The target here is a HicA-family toxin from an Omnitrophica bacterium, part of a toxin-antitoxin module. The binder is a nanobody, and residues in both chains are numbered sequentially along the sequences shown.

Target sequence: MPPRKPPVLSGRALVKALESLGYQQVSQRGSHVKLKRRYHEGEHTLVVPLHKELDKGTLGSIINRLKKYIPEETILEALQRHK

Starting nanobody: QVQLQESGGGLVQAGGSLRLSCATSTHTISSYTIAWFRQAPGKEREFVAVLRRNVPIPDYANSVKNRFTISRDNAKNTVYLQMNSLKPEDTAVYYCAATKDNWSFDEPEKYANWGQGTQVTVSS

The two are predicted to dock like this:
Amino acid sequence: MPPRKPPVLSGRALVKALESLGYQQVSQRGSHVKLKRRYHEGEHTLVVPLHKELDKGTLGSIINRLKKYIPEETILEALQRHK
Amino acid sequence: QVQLQESGGGLVQAGGSLRLSCATSTHTISSYTIAWFRQAPGKEREFVAVLRRNVPIPDYANSVKNRFTISRDNAKNTVYLQMNSLKPEDTAVYYCAATKDNWSFDEPEKYANWGQGTQVTVSS
Repeated sequence: MPPRKPPVLSGRALVKALESLGYQQVSQRGSHVKLKRRYHEGEHTLVVPLHKELDKGTLGSIINRLKKYIPEETILEALQRHK
Repeated sequence: QVQLQESGGGLVQAGGSLRLSCATSTHTISSYTIAWFRQAPGKEREFVAVLRRNVPIPDYANSVKNRFTISRDNAKNTVYLQMNSLKPEDTAVYYCAATKDNWSFDEPEKYANWGQGTQVTVSS
């Protein structure tokens, strides 16, 4: 199947989508939230800006980092569910 | 408190497959993080796989990744471990365990509720 386009979403919606993928908020500095997820033998850290609408470059970069750990279809389904 | 029962262990030749089951009649299994651990003679209990509550993505030990699959059937209140391409080094007693803790999922000491274990023996 061809890859689906990521939806347009807010930073807060992205945080909720990441939580559904097993990330936990660990701190917030201003308009940026840091999240971590445990993997066996490691953890992955992301920082999400809490903009009302994430620019496509920022969202694309975060999706690309997630793809190292999580299948792309699973990521996109979570984003659609929480937009 | 949650009571877990494993089944499905046995003797299988290398390259073969087995499916283990972890069921409960006392609680709703989907409200727990359910993990499989294994222990070979003379070794410490080691993490195999986990399905964290409210997280759709399982996590695996590197030694079993792409060979084992953990899944849940909510209607049967059962978590499964499908084990394919079995190797002699997979020989162990396999335990399922339950916790409400989603962070420390690969640490056996963080689990209070364990099944009795089921023996898996893989012959060469």

How does the starting design sit on the toxin? It leans on two of its loops. In the second binding loop, Val55 packs against the target's Leu21 and Gly22, Ile57 reaches the target's Leu21, Ile70 and Thr74, and Asp59 forms a salt bridge with the target's Arg37. Arg52 sits close to that same arginine, like charge near like charge. In the third loop, Trp103 lies over the target's Gln24, Lys36, Arg37 and Arg38, and its backbone hydrogen-bonds to Arg38. Phe105 packs on the target's Arg38, Tyr39 and His40, while Asp106 pairs with Arg38 and hydrogen-bonds to His40. From the framework, Phe47 also rests on His40. Every structure and every binding outcome below is a prediction computed from modelled complexes, not a measurement.

How would binding to the toxin shift if the working design, for now the starting one, took on Val55 to Asp and Asp59 to Val? Val55 covers the target's Leu21 and Gly22, and Asp59 holds the salt bridge with Arg37.

Result: It would probably weaken, and by a lot. The model no longer settles on a confident placement, so new contacts can't be read. A likely reason is that one swap puts a charge against greasy Leu21 while the other gives up the charge facing Arg37. The working design stays as it is.

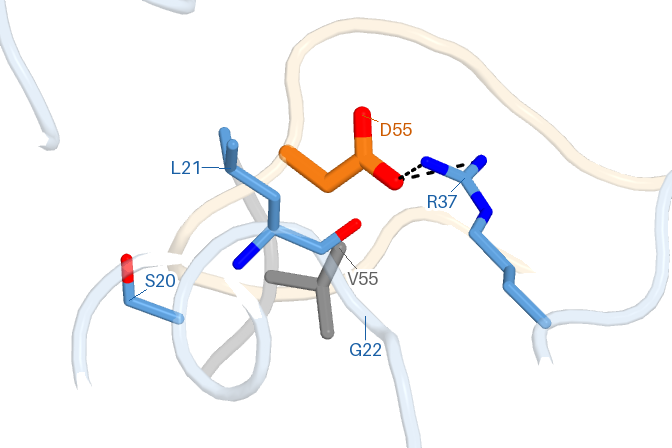
Val55 to Asp, with the old side chain in gray, the new one in orange and the target's Ser20, Leu21, Gly22 and Arg37 in blue. Throughout, dashed lines are the polar contacts of just the one model drawn; the text counts only contacts that most of the models share.

Describe the change in predicted affinity resulting from Arg52 to Trp together with Phe105 to Tyr. Arg52 sits near the target's Arg37, and Phe105 packs on Arg38, Tyr39 and His40.

Result: Predicted affinity falls sharply, and the modelled pose is lost. The old contacts don't explain this well: Tyr is still aromatic, and Trp removes a like charge from beside Arg37. The two swaps can't be told apart, and neither is kept.

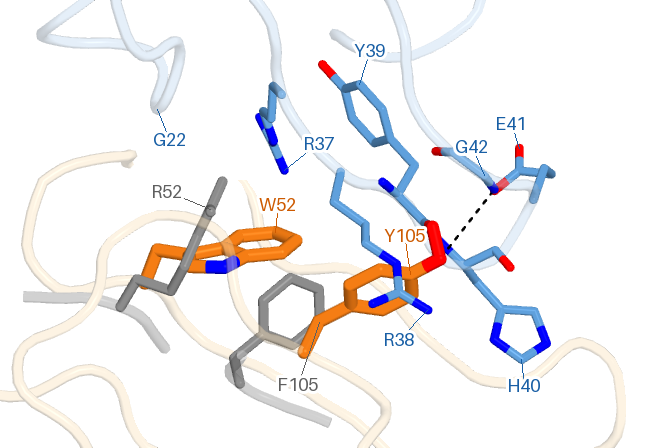
Arg52 to Trp and Phe105 to Tyr, near the target's Gly22, Arg37, Arg38, Tyr39 and His40.

I'm planning to introduce Pro56 to Leu, Ile57 to Tyr and Glu107 to Trp. What happens to binding? Pro56 only grazes the target's Ser20, Ile57 packs on Leu21, Ile70 and Thr74, and Glu107 makes slight contact with Arg38.

Result: Binding increases, the model predicts, and all three swaps join the working design. Leu56 now packs on the target's Ser20, Leu21, Ala78 and Arg81, with a backbone-to-backbone hydrogen bond to Ser20. Tyr57 packs on Ile70, Pro71 and Thr74, and its backbone hydrogen-bonds to Arg37. Trp107 finds no lasting partner, and Trp103 loses its packing on Arg37. The larger greasy surface at 56 may well help, though the three swaps arrive together.

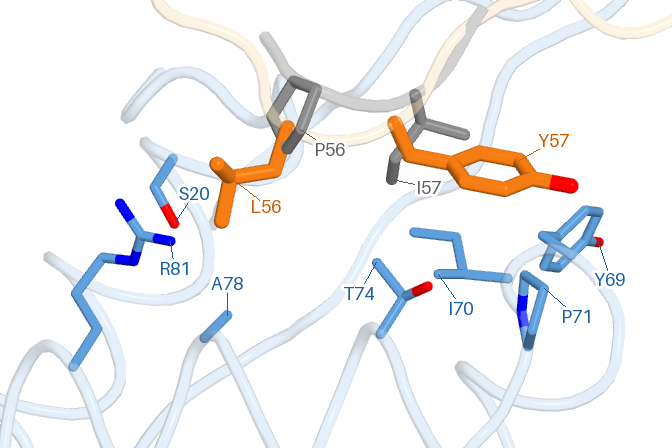
Pro56 to Leu and Ile57 to Tyr, beside the target's Ser20, Ile70, Pro71, Thr74, Ala78 and Arg81.

How would binding shift if the binder took on Phe105 to Gln and Asp106 to His? Phe105 packs on the target's Arg38, Tyr39 and His40; its neighbour Asp106 pairs with Arg38 and hydrogen-bonds to His40.

Result: It would likely weaken, by a wide margin, with no trustworthy pose left to inspect. This variant removes both an aromatic ring and a negative charge from a patch containing Arg38, which plausibly costs it. The working design is unchanged.

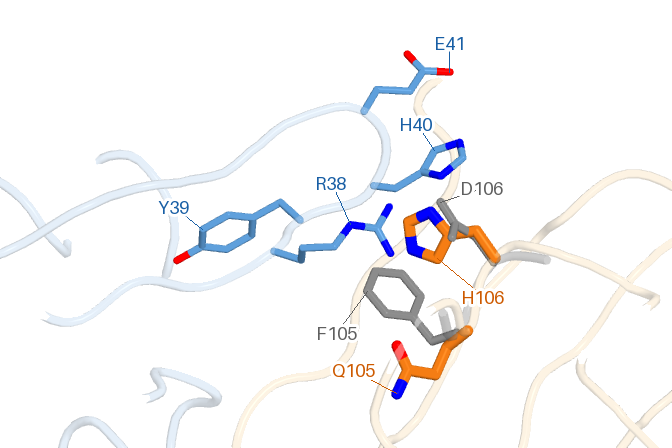
Phe105 to Gln and Asp106 to His, laid onto the earlier design's pose, with the target's Arg38, Tyr39, His40 and Glu41.

Describe the change in predicted affinity resulting from Leu56 to Ile, Trp103 to Phe and Asp106 to Met. Leu56 packs on the target's Ser20, Leu21, Ala78 and Arg81. Trp103 covers Gln24 and Arg38, and Asp106 keeps its salt bridge with Arg38.

Result: Predicted affinity falls steeply, and the complex can't be placed with confidence. Met carries no charge to answer Arg38, which may be part of the trouble, but three swaps at once hide the share of each. None is adopted.

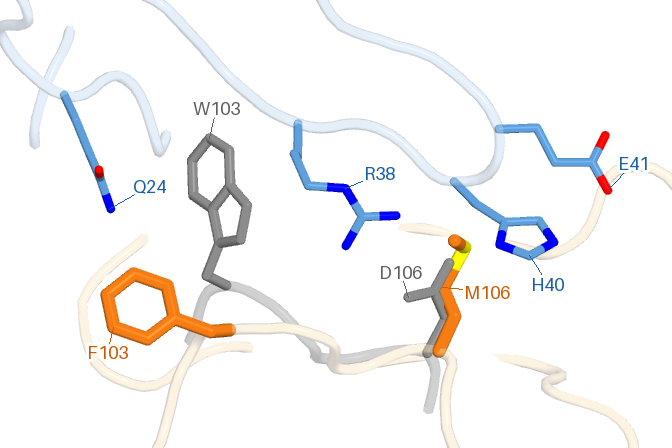
Trp103 to Phe and Asp106 to Met, laid onto the earlier design's pose, near the target's Gln24, Arg38, His40 and Glu41.

I'm planning to introduce Leu56 to Ile, Tyr57 to Ser and Asp106 to Thr. What happens to binding? Leu56 and Tyr57 line the target's helical side, touching Leu21, Ile70 and Thr74 among others, and Asp106 serves Arg38 and His40.

Result: Binding decreases greatly in the prediction, and the pose dissolves. Ser is small and polar where Tyr offered a broad surface, and Thr lacks the charge of Asp; either could contribute. The working design carries on without these swaps.

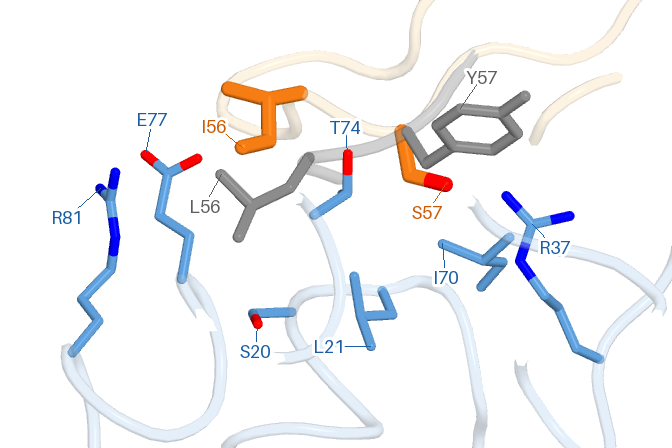
Leu56 to Ile and Tyr57 to Ser, laid onto the earlier design's pose, with the target's Ser20, Leu21, Arg37, Ile70, Thr74 and Arg81.

How would binding shift if the binder took on Trp103 to Glu and Asp106 to Gln? Trp103 packs on the target's Gln24 and Arg38, and Asp106 forms the salt bridge with Arg38.

Result: It would probably weaken, and heavily; the model finds no reliable arrangement. Glu brings a negative charge near Arg38 just as Gln takes one away, so charge alone doesn't make up for the change. Losing the broad ring of Trp may matter more. Both swaps are dropped.

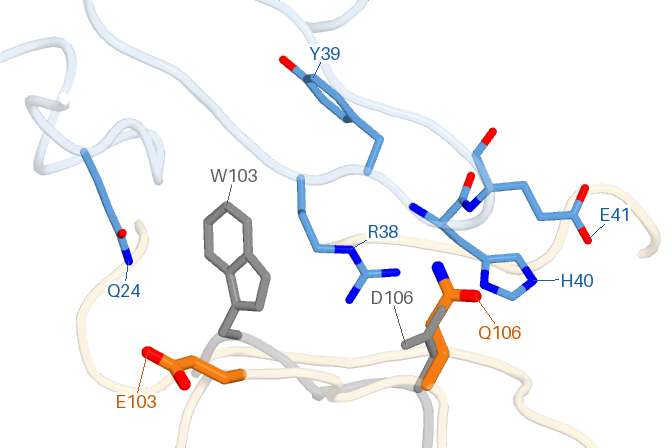
Trp103 to Glu and Asp106 to Gln, laid onto the earlier design's pose, near the target's Gln24, Arg38, Tyr39 and His40.

Describe the change in predicted affinity resulting from Leu56 to Ile with Asp59 to Arg. Leu56 packs on the target's Ser20, Leu21, Ala78 and Arg81, and Asp59 is bridged to Arg37.

Result: Predicted affinity drops a long way, and the pose goes with it. Arg59 would set positive against positive at Arg37, a likely source of repulsion. The working design keeps Leu56 and Asp59.

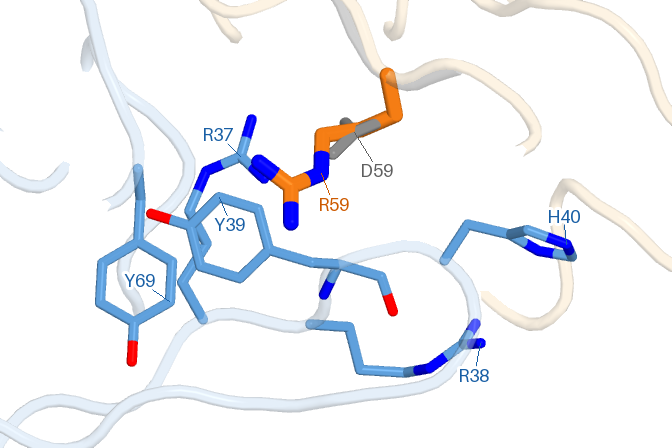
Asp59 to Arg, laid onto the earlier design's pose, with the target's Arg37, Arg38, Tyr39, His40 and Tyr69.

I'm planning to introduce Leu56 to Ile and Tyr57 to Val. What happens to binding? Leu56 packs on the target's Ser20, Leu21, Ala78 and Arg81; Tyr57 packs on Ile70, Pro71 and Thr74, with a backbone hydrogen bond to Arg37.

Result: Binding increases, by the model's estimate, and both swaps are carried forward. Ile56 keeps the backbone bond to Ser20 and packs on Leu21 and Thr74. Val57 packs on Leu21 and Ile70 and keeps its backbone bond to Arg37. Compact greasy side chains seem to suit this greasy patch, although the pair is not separated.

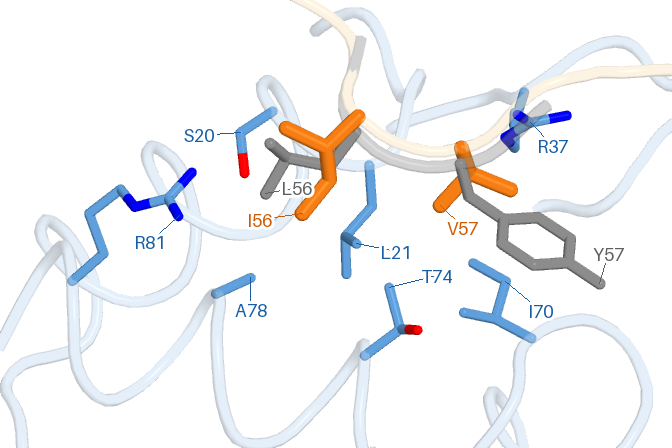
Leu56 to Ile and Tyr57 to Val, against the target's Ser20, Leu21, Arg37, Ile70, Thr74, Ala78 and Arg81.

How would binding shift if the binder took on Thr28 to Ser and Ser30 to Asp? Both residues sit in the first binding loop, and neither has a steady contact with the target.

Result: It would probably not shift. The new side chains touch nothing lasting either, which fits the flat outcome. The working design stays put.

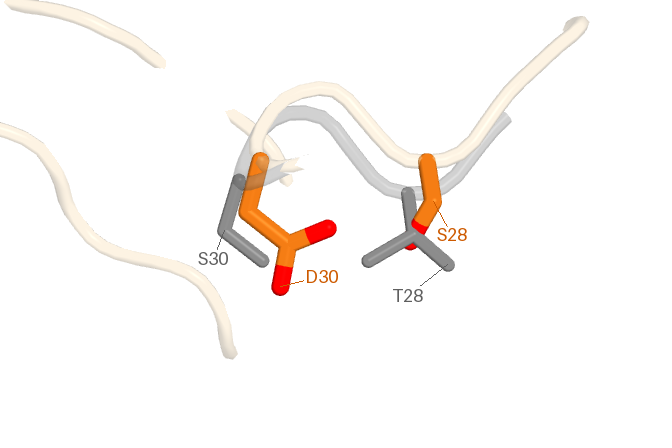
Thr28 to Ser and Ser30 to Asp, with no target residue close enough to be drawn.

Describe the change in predicted affinity resulting from Trp107 to Glu and Ala112 to Asp. Both belong to the third loop, and neither holds the target steadily.

Result: Predicted affinity holds steady. Glu107, the starting residue restored, only brushes the target's Arg38, and Asp112 reaches nothing. Trp107 therefore seems to add little here, but the working design retains it.

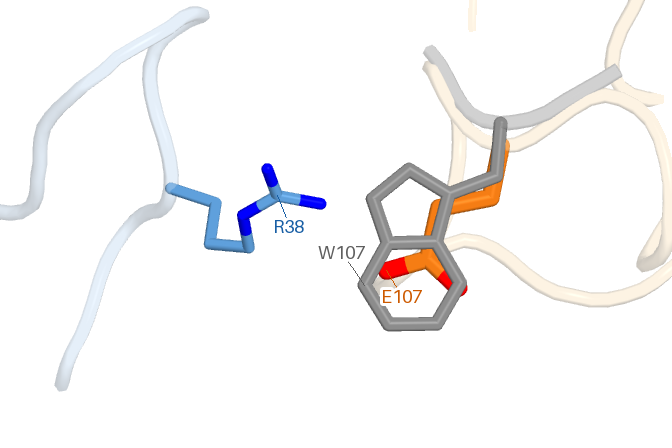
Trp107 to Glu, near the target's Arg38.

I'm planning to introduce Ile56 to Val and Asp106 to Leu. What happens to binding? Ile56 packs on the target's Leu21 and Thr74, and Asp106 pairs with Arg38 and hydrogen-bonds to His40.

Result: Binding decreases strongly in the prediction, with no dependable pose. Val is only slightly smaller than Ile, whereas Leu removes a charge, so the second swap is the likelier culprit, though this isn't shown. Neither is kept.

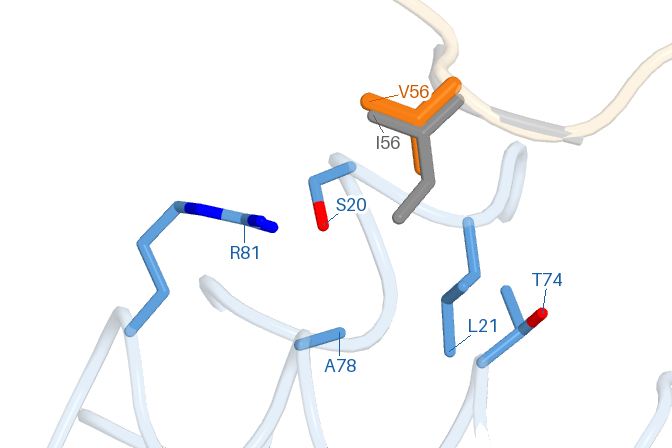
Ile56 to Val, near the target's Ser20, Leu21, Thr74, Ala78 and Arg81.

How would binding shift if the binder took on Asn54 to Gln and Phe105 to Asn? Asn54 lightly meets the target's Glu19 and Ser20, while Phe105 packs on Arg38, Tyr39 and His40.

Result: It would likely weaken by a large amount, and the modelled placement is lost. Asn is small and polar and can't replace the aromatic surface of Phe, a plausible cause. The working design is unaltered.

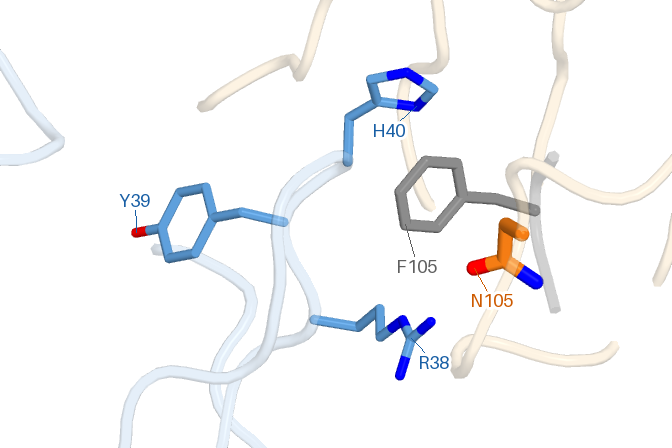
Phe105 to Asn, beside the target's Arg38, Tyr39 and His40.

Describe the change in predicted affinity resulting from Asp59 to Gln and Phe105 to Trp. Asp59 bridges to the target's Arg37, and Phe105 packs on Arg38, Tyr39 and His40.

Result: Predicted affinity falls far, again without a confident pose. Gln is neutral, so the salt bridge to Arg37 can't form, which may account for some of the loss. Whether the bulkier Trp also hurts is left open. Both swaps are set aside.

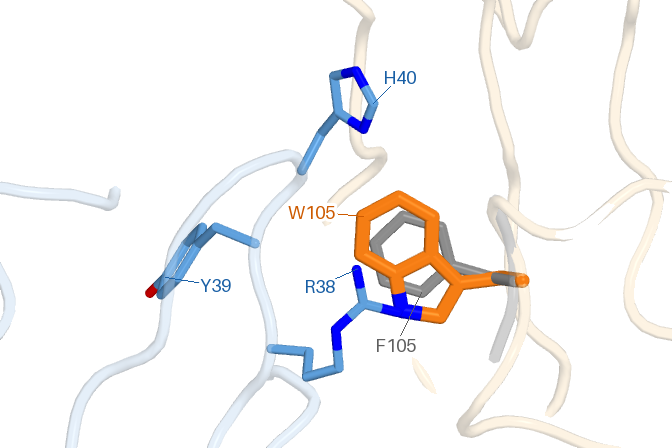
Phe105 to Trp, laid onto the earlier design's pose, with the target's Arg38, Tyr39 and His40.

I'm planning to introduce Arg52 to Ala, Ser104 to Gly and Phe105 to Ile. What happens to binding? Arg52 packs on the target's Gly22 while sitting near Arg37, Ser104 skims Arg38, and Phe105 packs on Arg38, Tyr39 and His40.

Result: Binding decreases markedly, the model predicts, and the pose is no longer defined. Ile is greasy but not aromatic, so greasiness alone may not be enough at 105. With three swaps together, that stays tentative, and none enters the working design.

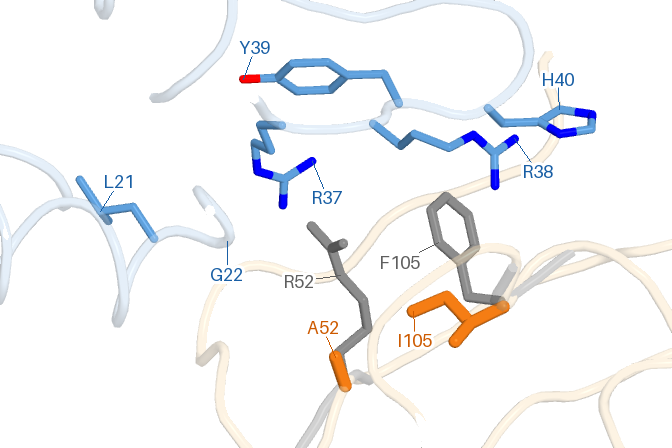
Arg52 to Ala and Phe105 to Ile, laid onto the earlier design's pose, near the target's Leu21, Gly22, Arg37, Arg38, Tyr39 and His40.

How would binding shift if the binder took on Ser104 to Thr, Phe105 to Arg and Asp106 to Leu? Ser104 just touches the target's Arg38; Phe105 and Asp106 both engage Arg38 and His40.

Result: It would probably weaken severely, leaving no usable pose. The variant adds a positive charge and removes a negative one beside Arg38, so repulsion is a reasonable suspect. The working design is retained.

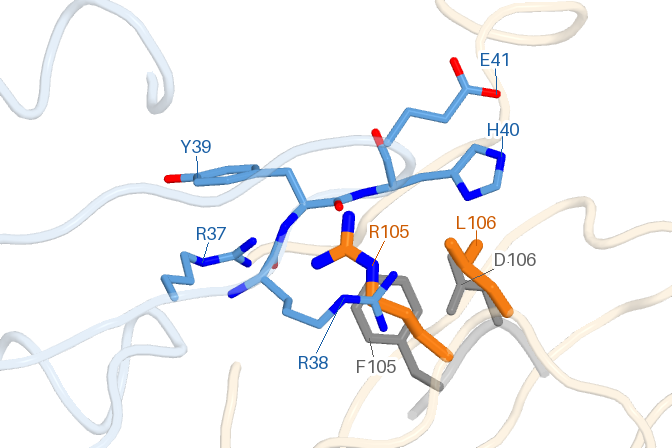
Phe105 to Arg and Asp106 to Leu, laid onto the earlier design's pose, with the target's Arg37, Arg38, Tyr39, His40 and Glu41.

Describe the change in predicted affinity resulting from Ile56 to Trp and Trp103 to Gln. Ile56 packs on the target's Leu21 and Thr74, and Trp103 on Gln24, Lys36 and Arg38.

Result: Predicted affinity falls heavily, yet this time the contacts remain readable. Trp56 keeps the backbone bond to Ser20 but packs on Ser20 and Arg81 instead of Leu21 and Thr74. Gln103 hydrogen-bonds to Gln24 and keeps the backbone bond to Arg38, but its packing is gone. Lost greasy and aromatic packing probably outweighs the new polar bond. Neither swap is taken up.

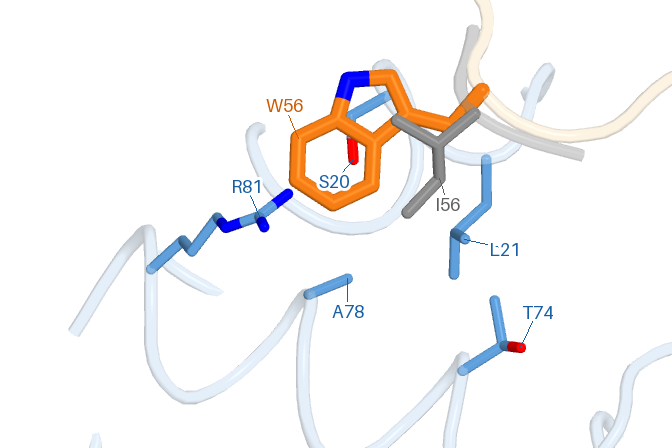
Ile56 to Trp, near the target's Ser20, Leu21, Thr74, Ala78 and Arg81.

I'm planning to introduce Val55 to Ala, Ile56 to Val and Trp103 to Phe. What happens to binding? Val55 packs on the target's Leu21 and Gly22, Ile56 on Leu21 and Thr74, and Trp103 on Gln24, Lys36 and Arg38.

Result: Binding decreases substantially by prediction, and the pose is lost. All three swaps trim a side chain that packs on the target, so reduced contact surface is a fair inference, with no way to divide the blame. The working design holds.

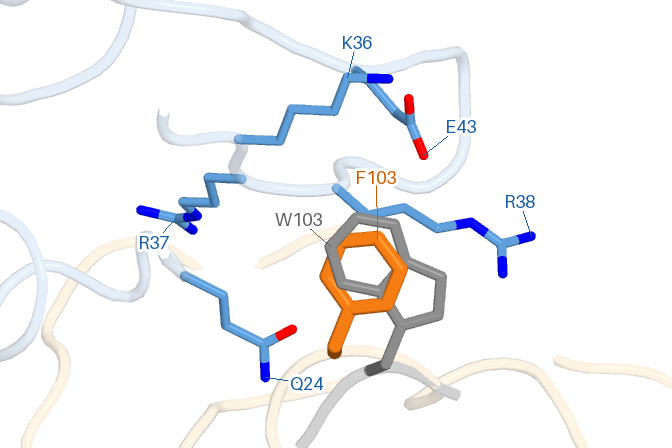
Trp103 to Phe, near the target's Gln24, Lys36, Arg37, Arg38 and Glu43.

How would binding shift if the binder took on Ser30 to Asp and Asn102 to Ser? Ser30 has no steady contact, and Asn102 barely meets the target's Gln24.

Result: It would probably strengthen, and both swaps are kept. Neither Asp30 nor Ser102 holds the target steadily, so the contacts don't explain the gain. Asp30 also appeared beside Ser28 in a variant that left predicted binding level, so its part here is uncertain.

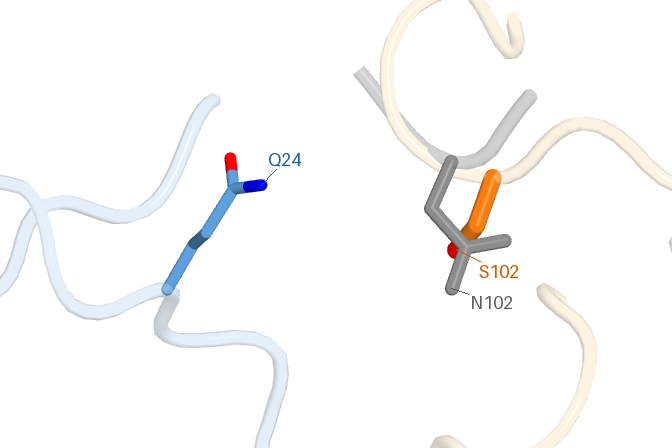
Asn102 to Ser, near the target's Gln24.

Which design comes out best? It is this last working design, carrying Asp30, Ile56, Val57, Ser102 and Trp107. It is predicted to bind far better than the starting nanobody, though confidence in its modelled interface is only moderate.

Final nanobody: QVQLQESGGGLVQAGGSLRLSCATSTHTIDSYTIAWFRQAPGKEREFVAVLRRNVIVPDYANSVKNRFTISRDNAKNTVYLQMNSLKPEDTAVYYCAATKDSWSFDWPEKYANWGQGTQVTVSS

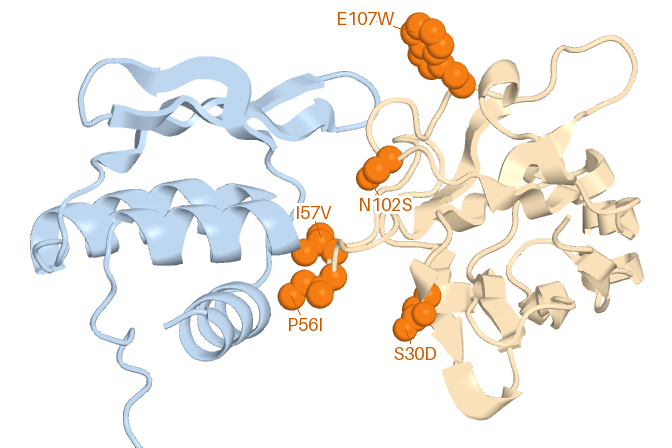
The whole final complex, with the target in pale blue, the binder in pale orange and the side chains that differ from the start as orange spheres.

What does this toxin want from a binder? The predictions favor two anchored patches. Against the target's Leu21, Ile70 and Thr74, they favor greasy side chains of modest size: Val at 55, Ile at 56 and Val at 57. Leu56 and Tyr57 also serve in an improved design, while variants with Asp or Ala at 55, Ser at 57 or Trp at 56 all fare much worse, always alongside other swaps.

Against the target's basic strand, they favor Asp59 facing Arg37, Trp103 across Gln24, Lys36 and Arg38, Phe105 on Arg38, Tyr39 and His40, and Asp106 paired with Arg38. Every variant that changes any of these four loses heavily, even when Phe105 becomes Tyr or Trp, or Trp103 becomes Phe. Since none of the four is ever changed alone, the weight of each remains unproven. Arg52 is best left in place too, with the same caution, despite its like-charged neighbour.

What is best avoided? Positive or neutral replacements for the two aspartates, polar ones for the aromatics, and charge against Leu21. Positions without steady contact, such as 28, 30, 107 and 112, look more forgiving, and changes there may leave predicted binding level or, less explicably, accompany a gain.